# Designing a minibinder against a DUF2750 protein

The target is a DUF2750 domain-containing protein from Alteromonadaceae.

Target sequence: MQTLDELISLPYERRKQAFVNIIKDTHELWILADQDGAVMLVAEDEDCIPVWPSKETAEVWQDSEWQNCTPRCIKVKDWQERWTNGMLEDDLCVVVFPVPGESAMTMFPDEFDAMLSPP

Starting binder: RARSRKRRGGGLRRRFADEVNDPIKALSLRYYVYADEAETEEEYEELYREYLERKAEIREMEAARAAAR

Modelled complex:
């Protein structure tokens, strides 16, 4: 298993692959949340929910403005059954494994599900 | 609105839930977390029904505000 420092230093395509590999083993993904719900990011004018492969990778974001957010574990099955269609209706995208200070790419929720559940 | 491929790069701006100006999105961000905490299907369905009712209320208020302008 790669260390936290190794994972967050990967370029985006490698972080995305690491995310997929990790959650295929754990069947869990992580978000950040506060008292008002799930944390949102804006990327390229899209409102997105960021997701991480582990608690520790989400916690990297807690060092500054996000001190009041806590990581939350979401089962992949529950995400696919309960988050995906609502996010599509609400025009919310997914940002996979963002790291502070780097650009990220957004993904439509149905594309995200397909990435996790190959045919 | 046609779906498009995401562009590479670009700025990543953080936005806390309290900075969300779309009341439907703000409600949904809260709902997803609450629904994830449901321990039974009955609890989940109750939360979902309340969520839909609140969405409808917000839509009515927005329609009334738009009509008054």
């Amino acid at each position: 298993m790669q260390t936290l420092d190794e994972l967050i230093s990967l370029p985006y395509e490698r972080r995305k692959q690491a995310f997929v590999n990790i959650i295929k083993d754990t069947h869990e993904l992580w978000i950040l949340a506060d008292q008002d719900g799930a944390v949102m990011l804006v990327a390229e004018d899209e409102d997105c929910i960021p997701v991480w492969p582990s608690k520790e990778t989400a916690e990297v974001w807690q060092d500054s403005e996000w001190q009041n957010c806590t990581p939350r574990c979401i089962k992949v099955k529950d995400w696919q059954e309960r988050w995906t269609n609502g996010m599509l209706e609400d025009d919310l995208c997914v940002v996979v494994f963002p790291v502070p200070g780097e650009s990220a790419m957004t993904m439509f929720p149905d594309e995200f599900d397909a990435m996790l559940s190959p045919p | 609105r046609a779906r498009s491929r995401k562009r590479r790069g670009g700025g990543l701006r953080r936005r806390f839930a309290d900075e969300v100006n779309d009341p439907i999105k703000a409600l949904s961000l809260r709902y997803y977390v609450y629904a994830d905490e449901a321990e039974t299907e009955e609890e989940y369905e109750e939360l979902y029904r309340e969520y839909l009712e609140r969405k409808a209320e917000i839509r009515e208020m927005e329609a009334a505000r738009a009509a008054a302008r």

All structures and binding outcomes here come from computation rather than measurement.

## 1. F16Y and D18L

Q: In the binder's loop, F16 grazes target E65 and D18 has no lasting contact. What do F16Y and D18L do?

A: Predicted binding is about the same, so the starting design remains the running best. Y16 still grazes target E65 and L18 finds no partner, suggesting that both are peripheral in this pose.

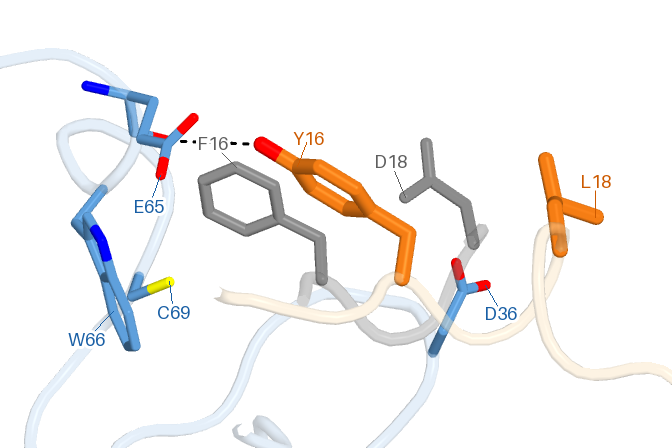
F16Y and D18L with target E65 and W66, showing old side chains in gray, new ones in orange and target residues in blue. The close-ups each come from a single predicted structure, whose polar contacts are dashed; a bond that most other predictions lack is treated as absent in the text.

## 2. L29E

Q: L29, in the binder's first helix, nestles against target A38, M40 and I49, with a backbone hydrogen bond to A38. How does L29E fare?

A: It ranks worse and is dropped. The model cannot place it reliably, but burying a charge among nonpolar groups is probably costly.

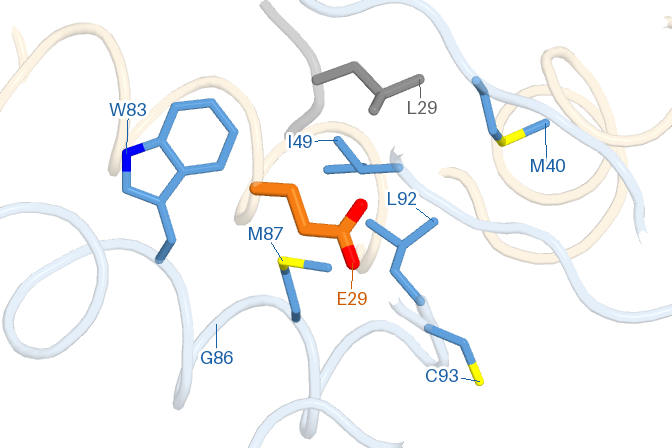
L29E overlaid on the earlier pose, with target M40, I49 and L92.

## 3. G10N and Y32F

Q: Binder G10 brushes target E44 and S103. First-helix Y32 contacts target I49, W83 and M87, hydrogen-bonding to D90 and the G86 and M87 backbones. What follows from G10N with Y32F?

A: The ranking hardly moves, and neither is kept. N10 brushes target G101. F32 retains the packing without the hydrogen bonds, so the hydroxyl appears dispensable.

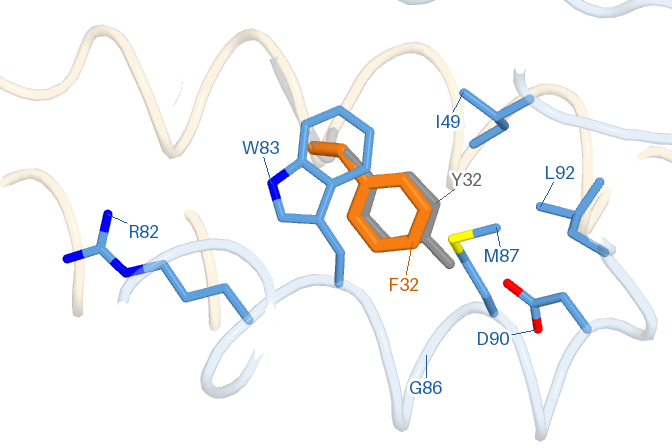
Y32F with target W83, G86, M87 and D90.

## 4. Y32T and E37D

Q: Binder Y32 rests against target W83, while first-helix E37 forms a salt bridge with target R72. What about Y32T with E37D?

A: The pair is predicted to destabilize the complex and is discarded. No dependable pose emerges; either shorter side chain might fail to reach its partners.

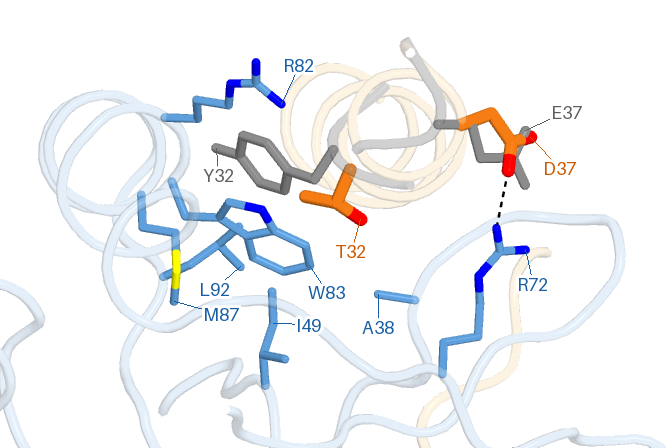
Y32T and E37D with target R72, W83 and M87.

## 5. R13E and D36N

Q: Binder loop residue R13 pairs backbones with target V42. First-helix D36 salt-bridges target R72 and touches I74, but lies near target D78. How do R13E and D36N fare?

A: This variant is predicted to bind better and becomes the running best. E13 keeps the backbone bond, while N36 touches target I74 and hydrogen-bonds to the C73 backbone. Relieved repulsion may help, but neither substitution is isolated.

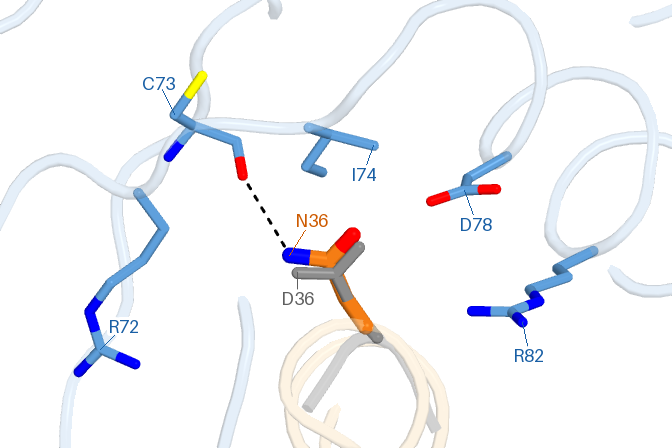
D36N with target C73, I74 and D78.

## 6. R5F and L29W

Q: Binder loop residue R5 touches target M105 near the like-charged K16, and L29 sits against target A38, M40 and I49. What do R5F and L29W do?

A: The model finds binding far less likely, and both are dropped. The pose is uncertain, though tryptophan may be too bulky for leucine's niche.

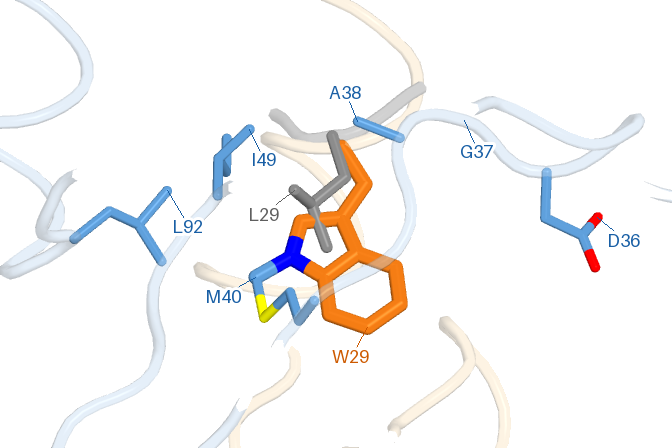
L29W with target A38, M40 and I49.

## 7. K25D

Q: K25, in the binder's first helix, lies along target D47, D91 and L92, salt-bridging D47. How does K25D rank?

A: It ranks far worse and is rejected. No reliable pose results, plausibly because aspartate turns attraction to this acidic patch into repulsion.

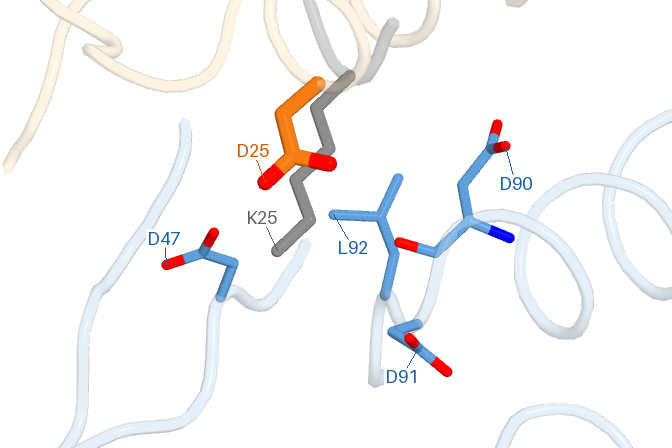
K25D with target D47, D91 and L92.

## 8. R1Q, A2L and N36D

Q: Binder R1 contacts target F108, which A2 grazes, and N36 meets target C73 and I74. What do R1Q, A2L and N36D change?

A: Predicted binding holds level, and the running best stands. Q1 only grazes target F108, L2 has no steady partner, and binder D36 again sits near target D78. Tolerance of this reversal hints that asparagine alone does not explain variant 5.

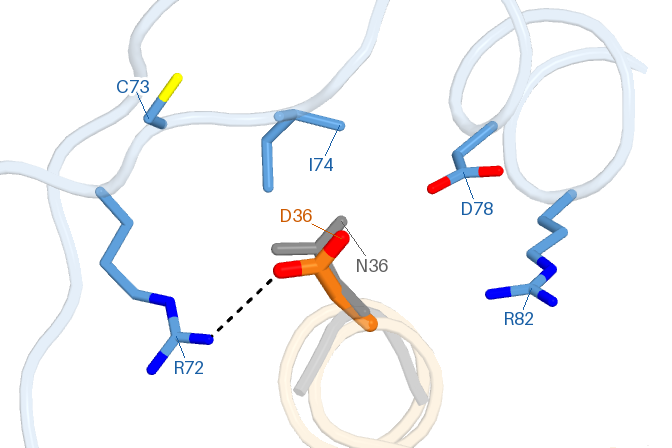
N36D with target C73, I74 and D78.

## 9. R15E, A17P and Y32H

Q: In the binder's loop, R15 touches target M40 and V42, and A17 touches target D36 and G37. Binder Y32 meets target W83, G86, M87 and D90. How do R15E, A17P and Y32H fare?

A: Together they are predicted to stabilize the complex greatly, and all are carried forward. In a shifted pose, E15 keeps a backbone bond to target M40, P17 leans on that methionine, and H32 contacts target W83 and G86. Binder R14 gains a salt bridge to target D34. Proline may stiffen the loop, but the credit cannot be divided.

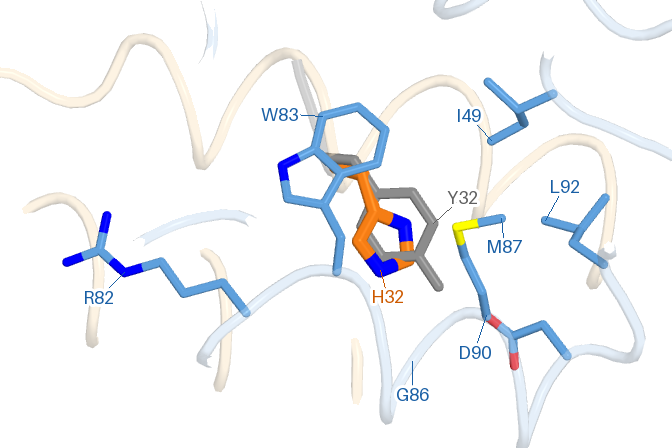
Y32H with target W83, G86 and M87.

## 10. R14D and V33P

Q: Binder loop residue R14 salt-bridges target D34 and touches V39 and W66. First-helix V33 covers target A33, G37 and A38. What happens with R14D and V33P?

A: The variant is predicted to bind far worse and is discarded. Its placement is unresolved. Proline may disrupt the helix, although this pair alone cannot assign blame.

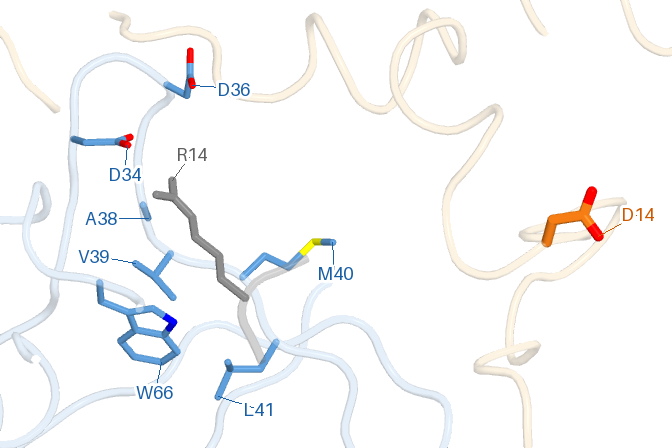
R14D overlaid on the earlier pose, with target D34, V39 and W66.

## 11. R5Y, G10Q and Y34Q

Q: Binder R5 grazes target D45, G10 pairs backbones with target E102, and first-helix Y34 brushes target Q35. What about R5Y, G10Q and Y34Q?

A: The combination ranks worse and is not kept. Y5 skims target D63, and neither glutamine holds a contact. Losing the backbone bond at position 10 may contribute.

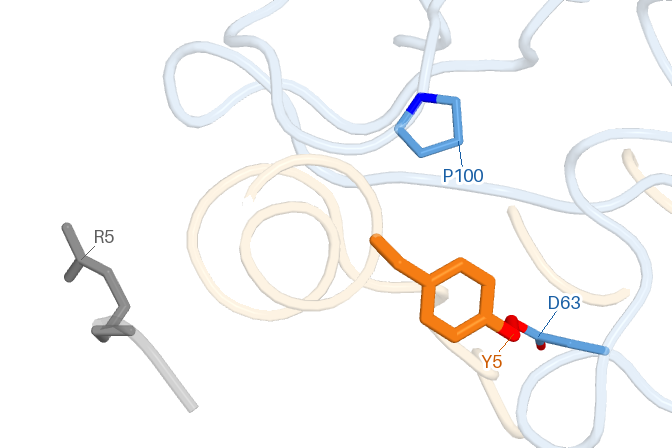
R5Y with target D63 and P100, the old binder overlaid on the new pose.

## 12. L12P, E15Y and K25T

Q: Binder loop residue L12 contacts target L41, W61 and A104, E15 meets target M40 and V42, and K25 salt-bridges target D47. How do L12P, E15Y and K25T fare?

A: By the model, this variant is much less likely to bind, so it is dropped. There is no trustworthy pose. Losing the lysine is a plausible cause, given variant 7, but the loop substitutions could also matter.

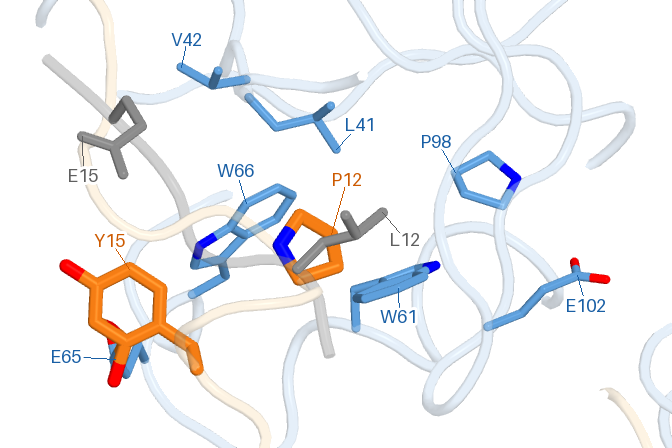
L12P and E15Y with target L41, V42 and W61.

## 13. F16Y, H32L and V33I

Q: Binder F16 grazes target D36 and M40, H32 touches target W83 and G86, and V33 covers target A33, G37 and A38. What do F16Y, H32L and V33I do?

A: They are predicted to destabilize the complex, leaving the running best unchanged. Y16 brushes target E65, I33 retains valine's partners, and L32 keeps target W83 but loses G86. A flat ring may suit position 32 better, though this is not isolated.

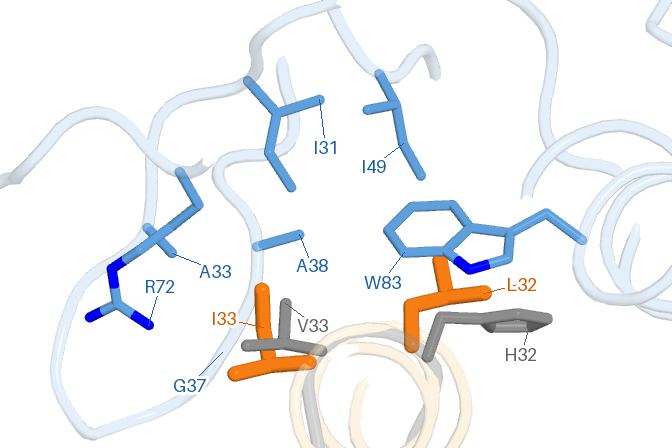
V33I and H32L with target A33, G37, A38 and W83.

## 14. L12E and H32F

Q: Binder L12 occupies the patch formed by target L41, W61 and A104, while H32 lies against target W83 and G86. How does L12E with H32F rank?

A: It ranks worse and is set aside. The pose shifts: F32 adds target M87, but E12 has no steady partner and binder R14 loses its contacts. Glutamate probably suits the nonpolar patch poorly, although H32F may share responsibility.

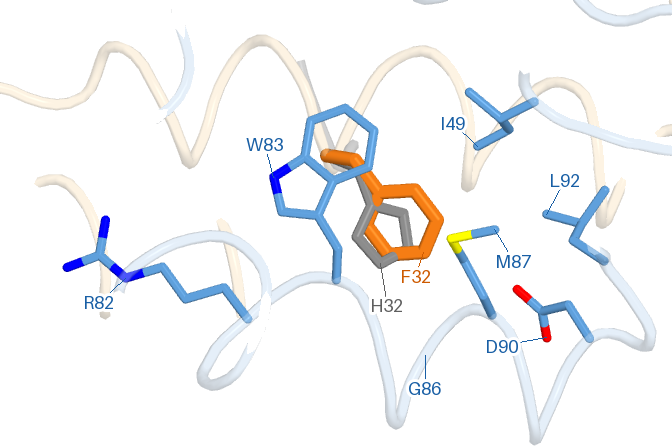
H32F with target W83, G86 and M87.

## 15. R14K, V33E and N36L

Q: Binder R14 meets target D34, V39 and W66, V33 covers target A33, G37 and A38, and N36 meets target C73 and I74. What follows from R14K, V33E and N36L?

A: Predicted binding is far worse, and none is kept. With no reliable structure, one possible cause is glutamate's charge against the small, uncharged residues that valine covers.

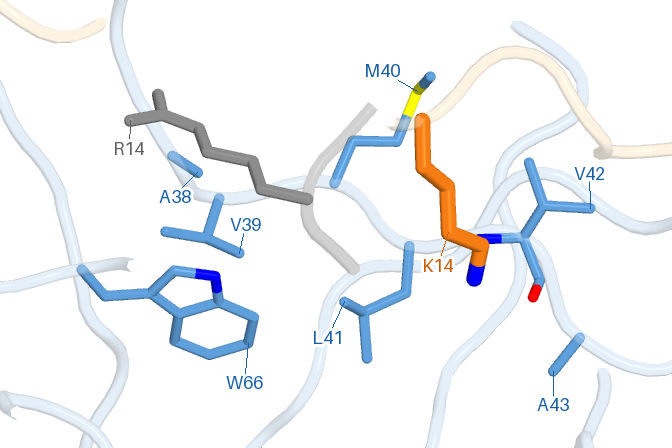
R14K overlaid on the earlier pose, with target V39 and W66.

## 16. R14D

Q: Binder R14 still salt-bridges target D34 and touches V39 and W66. What does R14D do alone?

A: The variant is predicted to bind better and becomes the running best. The pose shifts, and D14 contacts target S103 and hydrogen-bonds to the A104 backbone. Binder E15 now pairs backbones with target V42, while F16 replaces L12 against target L41 and W61. This rearrangement may explain the gain, and the result points to V33P as the liability in variant 10.

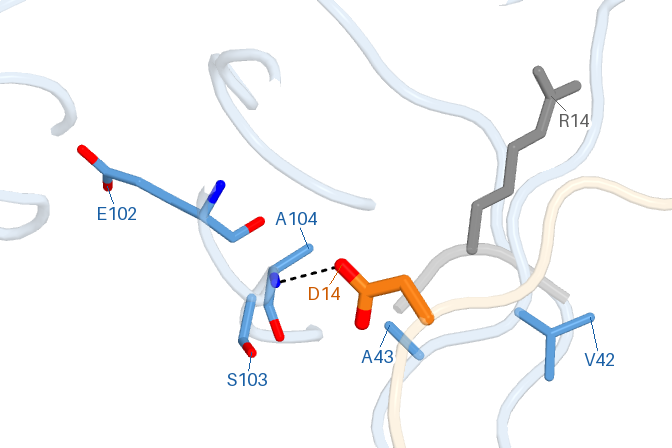
R14D with target V42, S103 and A104, the old binder overlaid on the new pose.

## What the target wants

Variant 16 is the overall best. It carries R13E, R14D, R15E, A17P, Y32H and D36N, and ranks far better than the start.

Final binder: RARSRKRRGGGLEDEFPDEVNDPIKALSLRYHVYANEAETEEEYEELYREYLERKAEIREMEAARAAAR

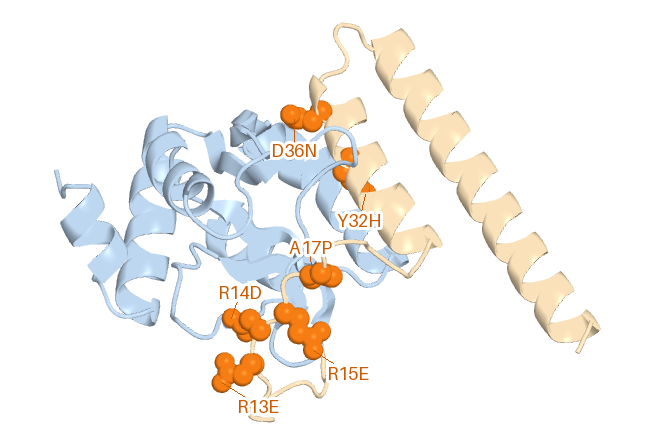
The final complex, with the target pale blue, the binder pale orange and side chains that differ from the start as orange spheres.

The predictions favor a binder helix with positive K25 beside target D47 and D91, medium-sized nonpolar L29 against target A38, M40 and I49, and compact V33 over target A33, G37 and A38. A ring at binder position 32 appears to suit target W83, without needing a hydroxyl. Around this core, binder E37 and E41 salt-bridge target R72 and R82, and binder K55 pairs with target E89 and D90, though none of these is tested alone.

In the loop, the favored arrangement has backbone pairing with target V42, D14 beside target S103 and A104, and a hydrophobic side chain, finally F16, covering target L41 and W61.

The predictions disfavor negative charge at binder positions 25 and 29. Less certainly, because these substitutions come in combinations, they also disfavor tryptophan at 29, threonine or leucine at 32, and proline or glutamate at 12 or 33.